# Reading a minibinder interface through its side-chain replacements

The target was a peptidase S24/S26A/S26B/S26C domain-containing protein from unclassified Elusimicrobiota.

Target sequence: MFVASEDYNDVGLKLDDRLIKRPAATFFLRAAGSEPDADIKDGDLLIVDRAEPPAPGKVIVAVVHGEMLTRRLPPGWREDDGLEVWGVVTFVIRAP

Starting minibinder: MSLLEILKKLYPKRVERSGIIDLILELFYSEKYEEAFKLAKKKGYNLLMIFAYDGYGVFRRGKMEYFENLDDLIEYLKKQPDKQ

A model of the two together, with the target as the first chain:
């Protein structure tokens, strides 16, 4: 059995720091189904930051007709185009 | 050897302290979580919300439904209509 040294024992805390920029605004979602245009696959763990500014090309969680959906924002997307953005997907964790 | 077993052997205290690592272990290695996730998918939910250490949520008709544990979530999901 390998016993890790002090620096590697901190990897979990550093991972949280790298992946969770704003803890009070960050949520963890699991995708139930795929969205190919957003590069989301069934079972993906999504790290979603509700304070991250949406922008074209980003993957977001949208609310459409009372349902949450993942979408990639198109190149011409603007904040006033009527799409309700719930949060920005900042990281995806996937077991292949 | 599973990812969970590897991580617990190498970094036992850090695995217990990290929210992301705990979430990964729960999501990918809990049989009851996988049952709940498959049931949510069958019932037409697009996302399963996970509040690290604090419960689970599903979103429908503009409302987040919160559950403290997987048993409560599963019982709720059983009562929902199948995906149309």
């Amino acid at each position: 059995m390998f016993v890790a040294s002090e620096d590697y024992n901190d990897v979990g805390l550093k991972l949280d720091d790298r992946l969770i920029k704003r803890p009070a605004a960050t949520f963890f979602l699991r995708a139930a189904g795929s969205e190919p245009d957003a590069d989301i696959k069934d079972g993906d763990l999504l790290i979603v930051d509700r304070a991250e500014p949406p922008a074209p090309g980003k993957v977001i969680v949208a609310v459409v007709h009372g349902e949450m959906l993942t979408r990639r924002l198109p190149p011409g997307w603007r904040e006033d185009d009527g799409l309700e953005v719930w949060g920005v997907v900042t990281f995806v964790i996937r077991a292949p | 050897m599973s990812l969970l077993e590897i991580l617990k052997k190498l970094y036992p205290k850090r695995v217990e302290r990290s929210g992301i690592i705990d979430l990964i272990l729960e999501l990918f290695y809990s049989e009851k979580y996988e049952e709940a996730f498959k049931l949510a998918k069958k019932k037409g939910y697009n996302l399963l919300m996970i509040f690290a250490y604090d419960g689970y949520g599903v979103f429908r008709r503009g409302k987040m439904e919160y559950f403290e544990n997987l048993d409560d979530l599963i019982e709720y999901l059983k009562k929902q209509p199948d995906k149309q």

Every structure here was computed, and every verdict on binding came from a prediction about the interface, with nothing measured.

## Helix 4 and the loop after strand 2

Round 1 made the replacement F37V in the binder's helix 4, where Phe37 lay against target Arg30, Ala31, Ala32 and Gly43. It scored below the starting design, which remained the baseline. Val37 reached only target Arg30. Alanine and glycine leave room for a broad ring to settle close to the backbone, and valine was probably too short to cover that surface.

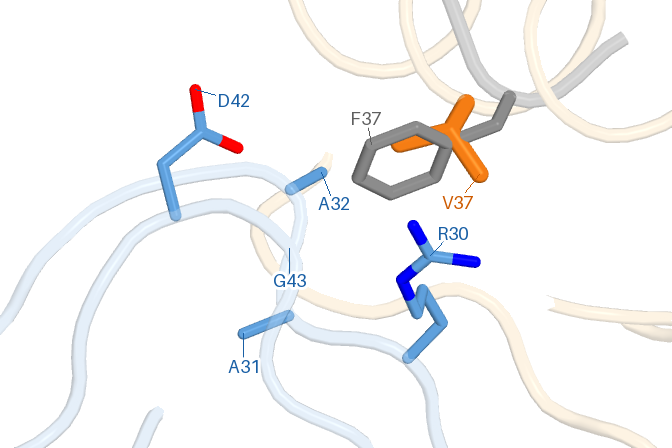
F37V beside target Arg30, Ala31, Ala32, Asp42 and Gly43, with the old side chain in gray, the new one in orange and the target in blue. In every panel, a dashed line is a polar contact in that particular model; the discussion ignores those that don't recur across predictions.

Round 2 tried R61K at a binder loop residue that shared a backbone hydrogen bond with target Gly66. The replacement was predicted to be neutral and was not kept. Lys61 made the same bond, as expected of a contact that needs no side-chain atoms.

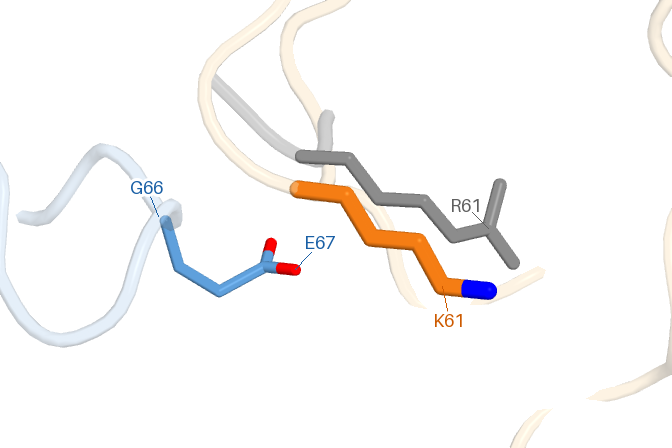
R61K with target Gly66 and Glu67.

## The N-terminal helices and nearby sites

Round 3 paired L10V with I24M. Binder Leu10, in helix 1, had no lasting target contact, while Ile24, in helix 3, touched target Ile93. The pair scored level with the baseline and was set aside. Val10 stayed out of the interface and Met24 met target Phe28 instead, so one hydrophobic contact may have stood in for another.

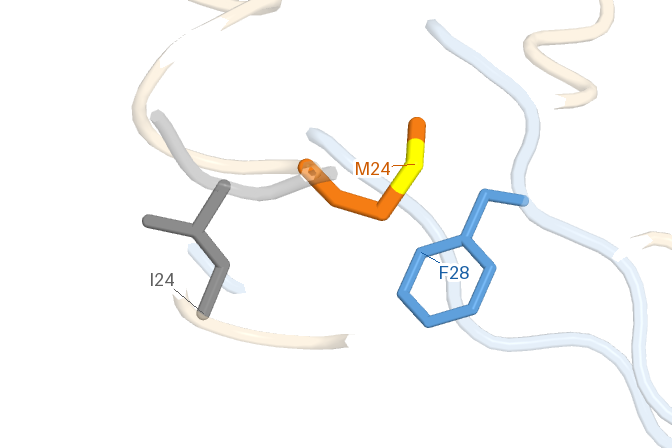
I24M near target Phe28, with the old binder overlaid on the new pose.

In round 4, R14E and R60E reversed two binder charges. Arg14 in helix 2 had grazed target Asn9, and Arg60 in strand 2 had grazed target Gly66 and Glu67. The combination was predicted to be deleterious. Both glutamates made only marginal contact, with target Leu13 and Gly66 respectively. Added negative charge near target Asp10 or Glu67 could have been unfavorable, but neither replacement could be blamed individually.

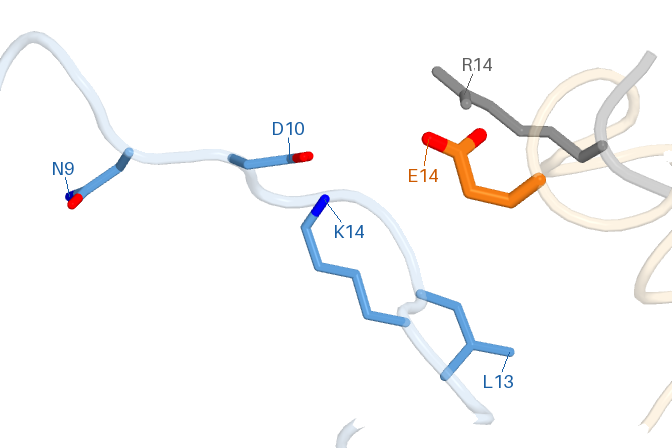
R14E with target Asn9, Asp10, Leu13 and Lys14.

Y11F, in round 5, removed the hydroxyl from a binder loop tyrosine that rested on target Ala4. It made no appreciable predicted difference, and Tyr11 stayed. Phe11 had no persistent target contact, and binder Ser18 lost its hydrogen bond to target Asp16, suggesting that this edge contributed little.

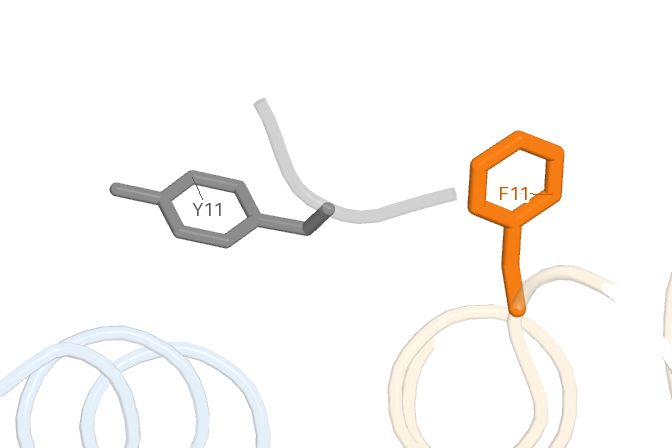
Y11F with the old binder overlaid on the new pose and no target residue near enough to draw.

Round 6 introduced G19D and I21E. The backbone of binder loop residue Gly19 had hydrogen-bonded to target Asp16, and Ile21 in helix 3 had touched target Gly12. Together they were predicted to be neutral, leaving the baseline unchanged. Asp19 kept the bond despite bringing a like charge near target Asp16, and Glu21 only brushed target Leu15. Solvent exposure may have softened the repulsion.

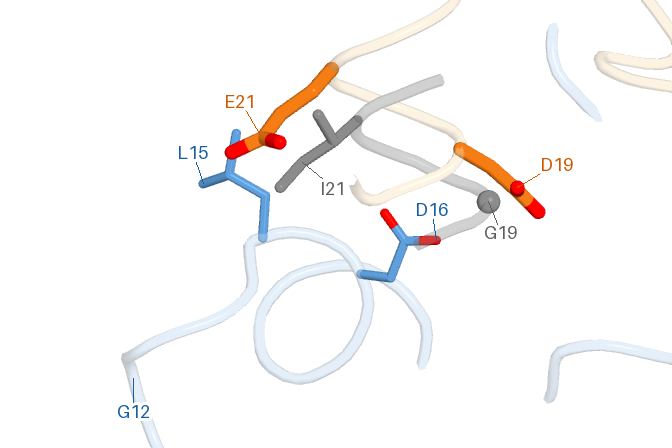
G19D and I21E with target Gly12, Leu15 and Asp16.

## Strand 1

Round 7 combined L47V and I50L in the binder's first strand. Leu47 had nestled among target Leu29, Ala31, Val61 and Met68, while Ile50 both touched target Phe28 and shared a backbone hydrogen bond with it. The variant scored about the same as the baseline and was not adopted. The binder moved, leaving Val47 with little contact and Leu50 against target Phe27 without that bond. New packing by binder Leu27 and Phe28 may have compensated.

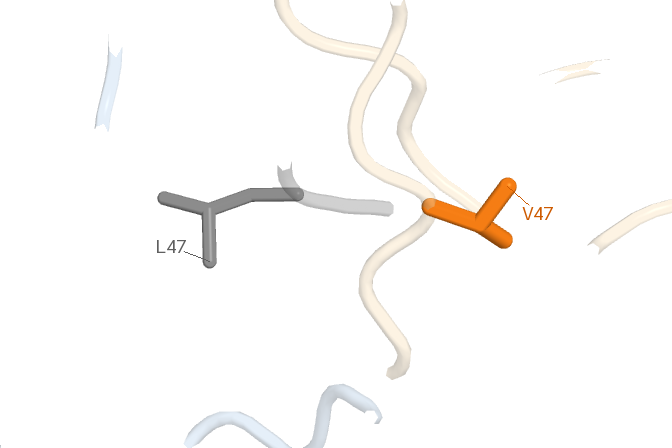
L47V with the old binder overlaid on the new pose and no target residue within drawing range.

Round 8 tested L48Q with I50M. Binder Leu48 and Ile50 paired through their backbones with target Arg30 and Phe28, like neighboring strands in a sheet. This design scored below the baseline. In a shifted pose, both bonds were gone, Gln48 lay against target Leu29 and Trp86, and Met50 met target Phe27. Disturbed strand pairing was a plausible cause, though the two effects could not be separated.

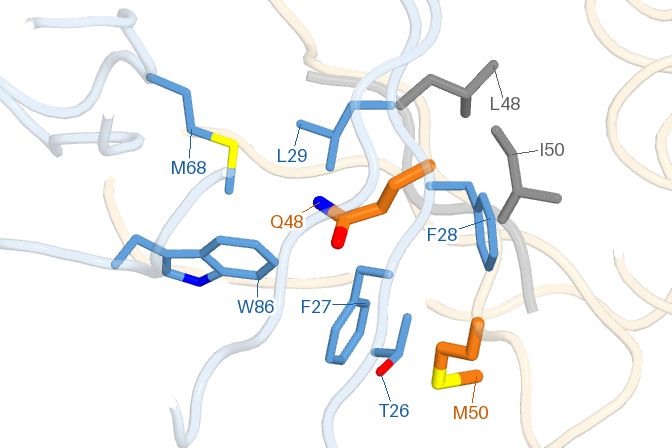
L48Q and I50M with target Phe27, Phe28, Leu29 and Trp86, the old binder overlaid on the new pose.

Round 9 changed that position alone with L48G, stripping the side chain from the binder residue bonded to target Arg30. The prediction was deleterious. Gly48 hardly touched the target, and the bonds to target Arg30 and Phe28 passed to binder Leu47 and Met49. The strand had apparently slipped by one residue, and helix 4 lost some packing too. Leucine may have held the strand in register, a job poorly suited to flexible glycine.

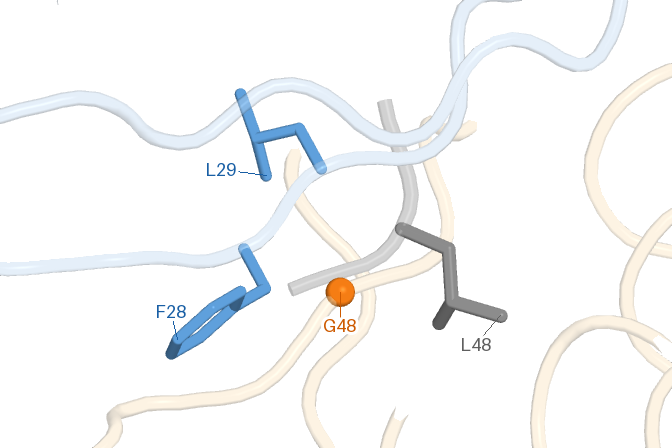
L48G near target Phe28 and Leu29, with the old binder overlaid on the new pose.

In round 10, R14Q accompanied L48W, replacing the binder arginine that skimmed target Asn9 and the leucine paired with target Arg30. The result scored below the baseline. Gln14 made no stable contact. Trp48 spread across target Phe27, Phe28, Leu29, Met68 and Trp86, but the binder shifted and position 48 again lost its backbone bond. Extra hydrophobic contact seemingly could not make up for altered pairing.

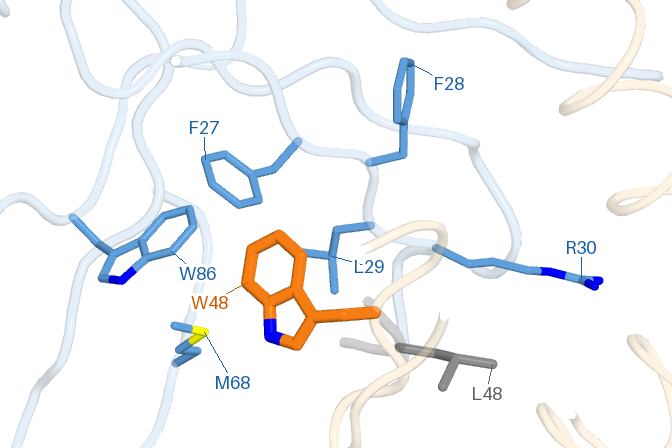
L48W with target Phe27, Phe28, Leu29, Arg30, Met68 and Trp86.

Round 11 used L47A to trim the binder side chain that contacted target Leu29, Ala31, Val61 and Met68. This was predicted to be neutral, and the baseline stood. Ala47 made only glancing contacts, but the binder repositioned and its Ile21 gained packing on target Asp16 and Leu19. That may have offset the loss, so the result did not show that the hydrophobic patch was unimportant.

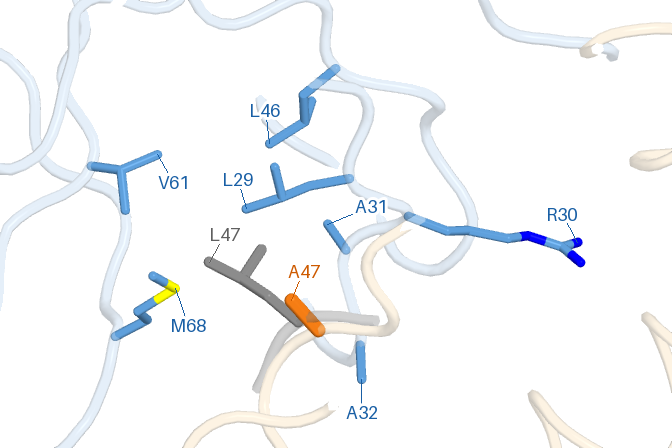
L47A with target Leu29, Ala31, Val61 and Met68.

## The loops facing target Gly66 and Asp16

R61A, in round 12, cut back the binder arginine whose backbone bonded to target Gly66. It scored on a par with the baseline and was not retained. The bond survived with alanine as it had with lysine, suggesting that neither length nor charge mattered much here.

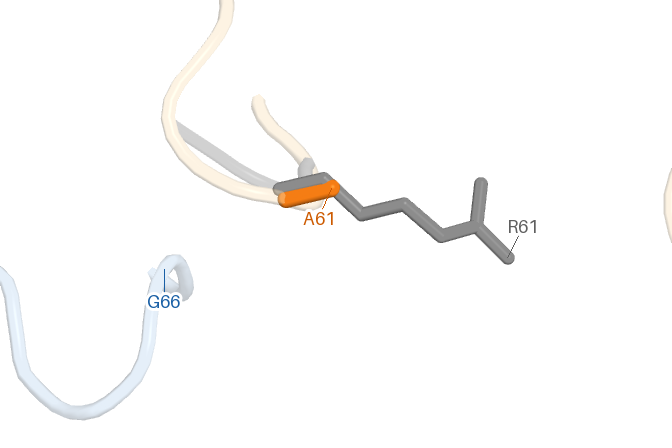
R61A beside target Gly66.

Round 13 made S18K in the loop before the binder's helix 3. Ser18 had touched target Gly12 and hydrogen-bonded to both its backbone and target Asp16. The replacement was predicted to be beneficial and became the new baseline. Lys18 gave up those contacts and only grazed target Phe28, while binder Gly19 also lost its bond to target Asp16. The contacts did not explain the gain.

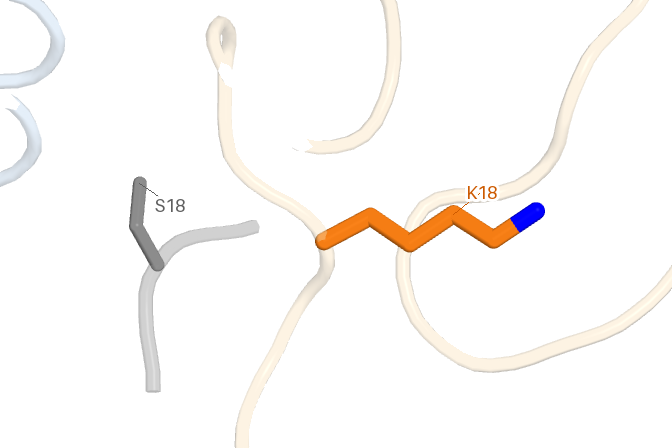
S18K with the old binder overlaid on the new pose and no target residue close enough to show.

## Helix 4, the strands and their surroundings

Round 14 applied F37H to the Lys18 baseline, changing the binder ring that covered target Arg30, Ala31, Ala32 and Gly43. It scored far below that baseline. His37 held on to target Arg30 alone, the pose moved, and binder Asn46 lost its hydrogen bonds to target Ala32 and Met68. Like valine, the smaller and more polar ring probably could not supply the broad nonpolar face that suited this site.

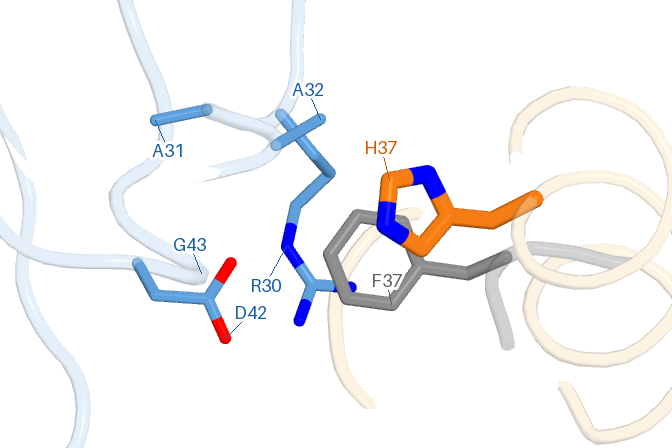
F37H with target Arg30, Ala31, Ala32, Asp42 and Gly43.

Round 15 brought L47I and F51L into strand 1. Binder Leu47 had occupied the patch around target Leu29 and Met68, and Phe51 had leaned on target Phe27. The pair was predicted to be deleterious. Ile47 exchanged its packing for a backbone bond to target Arg30, and Leu51 met target Ile20, Pro23, Thr26 and Phe28. This hinted at another slip in register, which either replacement might have caused.

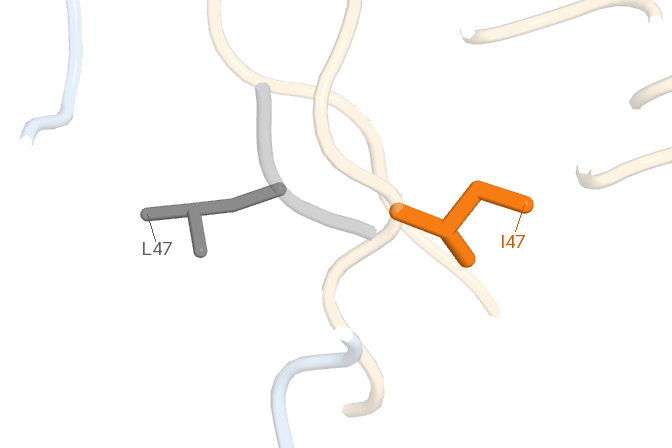
L47I with the old binder overlaid on the new pose and no target residue near enough to include.

R17D followed in round 16, at a binder loop arginine that rested against target Pro23. It scored below the baseline. Asp17 had no lasting target contact, and binder Ile20 came away from target Ile20. The shorter side chain probably could not reach the proline, although the charge reversal may also have mattered.

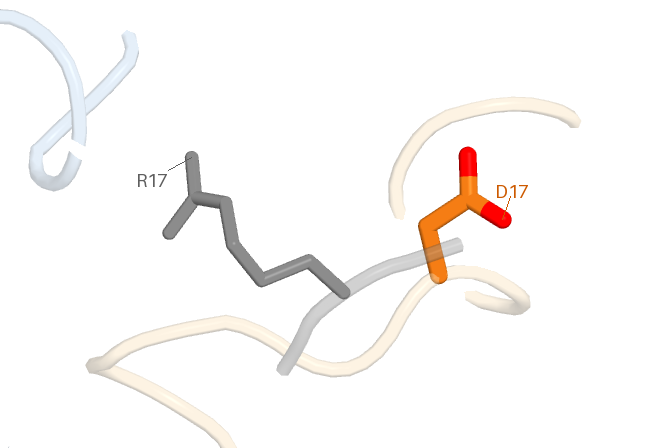
R17D with the old binder overlaid on the new pose and no target residue in range.

Round 17 tried L48W without a partner replacement, at the binder leucine whose backbone paired with target Arg30. It was predicted to be strongly deleterious. Trp48 touched target Phe27 and Leu29 but lacked the backbone bond. Binder Asn46 also lost its bond to target Met68, and binder Arg60 lost a salt bridge that the baseline made with target Glu67. Every residue tried in place of Leu48 had lost the pairing, suggesting that its side chain helped position the main chain.

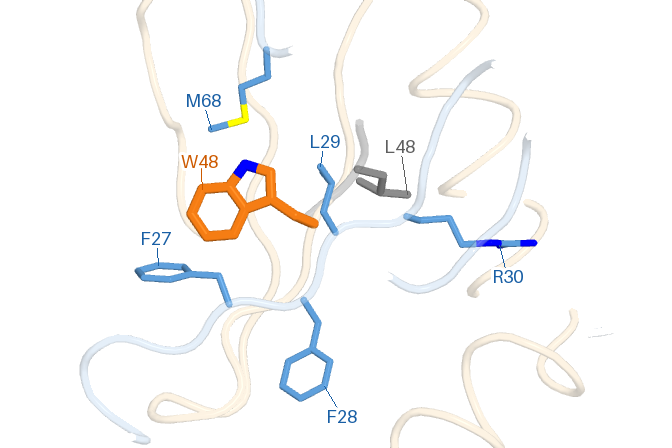
L48W beside target Phe27, Phe28, Leu29, Arg30 and Met68.

In round 18, F59S replaced the ring in the binder's strand 2 that covered target Val63, Gly66, Glu67 and Met68. The variant scored below the baseline. Ser59 merely brushed target Met68, and binder Leu47 and Met49 lost some packing as well. A small polar residue probably left this surface uncovered and the neighboring strand less supported.

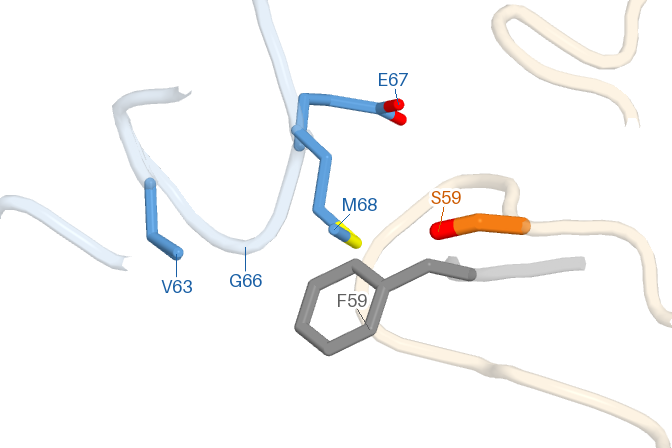
F59S with target Val63, Gly66, Glu67 and Met68.

Round 19 combined L23F and L47F. Binder Leu23 in helix 3 had touched target Phe28 and Leu45, and Leu47 had sat among target Leu29, Ala31, Val61 and Met68. The pair scored above the baseline and was carried forward. In an adjusted pose, Phe23 had no steady target contact, whereas Phe47 lay on target Leu29, Ala31, Met68, Leu69 and Thr70. Binder Ile21 also gained contacts with target Asp16 and Ile20. Fuller coverage by Phe47 was a plausible explanation, but neither replacement was tested alone.

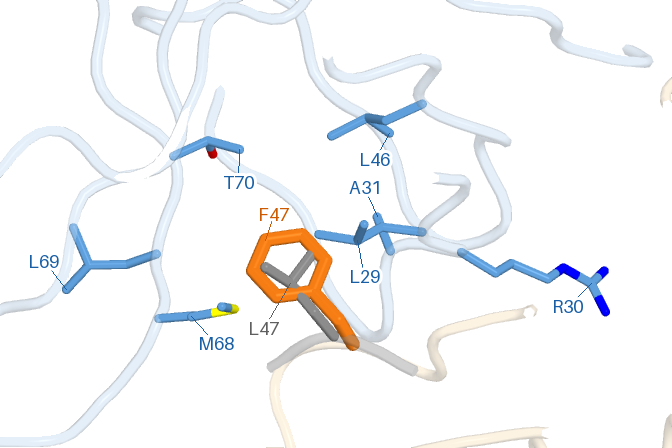
L47F with target Leu29, Ala31, Met68, Leu69 and Thr70.

## The whole interface

The best design carried S18K, L23F and L47F. It scored far above the starting design, and its interface was predicted with confidence.

Final minibinder: MSLLEILKKLYPKRVERKGIIDFILELFYSEKYEEAFKLAKKKGYNFLMIFAYDGYGVFRRGKMEYFENLDDLIEYLKKQPDKQ

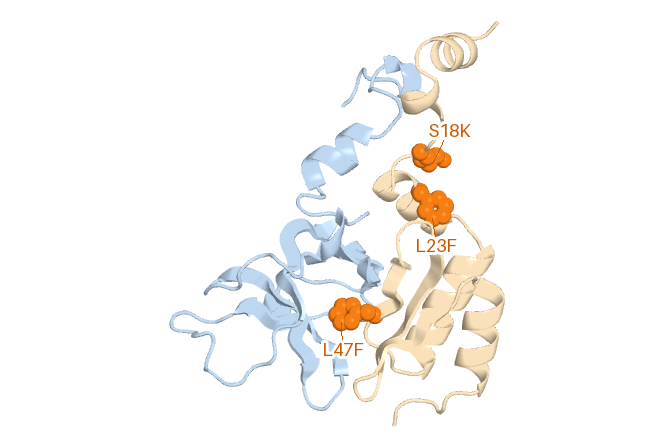
The final complex, with the target in pale blue, the binder in pale orange and the side chains that differ from the start as orange spheres.

The predictions favored a binder strand held in register, with binder Asn46, Leu48 and Ile50 making backbone bonds to target Ala32, Arg30 and Phe28. Leucine was preferred at binder position 48, and the designs with glycine, glutamine or tryptophan there all scored lower.

Around that strand, they favored broad nonpolar rings: binder Phe37 over target Ala31, Ala32 and Gly43, and binder Phe59 over target Val63 and Met68. Smaller or more polar residues at either site were predicted to be deleterious. Binder position 47 tolerated alanine, though the best design had phenylalanine there, together with Phe23. Salt bridges from binder Glu34 to target Arg30 and from binder Lys41 to target Asp42 were present in both the starting and final models, but were never tested directly.

At the edges, binder position 61 appeared to need only its backbone, and lysine was favored over serine at position 18 for reasons that remained unclear. The predictions argued against aspartate at binder position 17, against glutamates at 14 and 60 together, and against adding bulk at the cost of the strand pairing.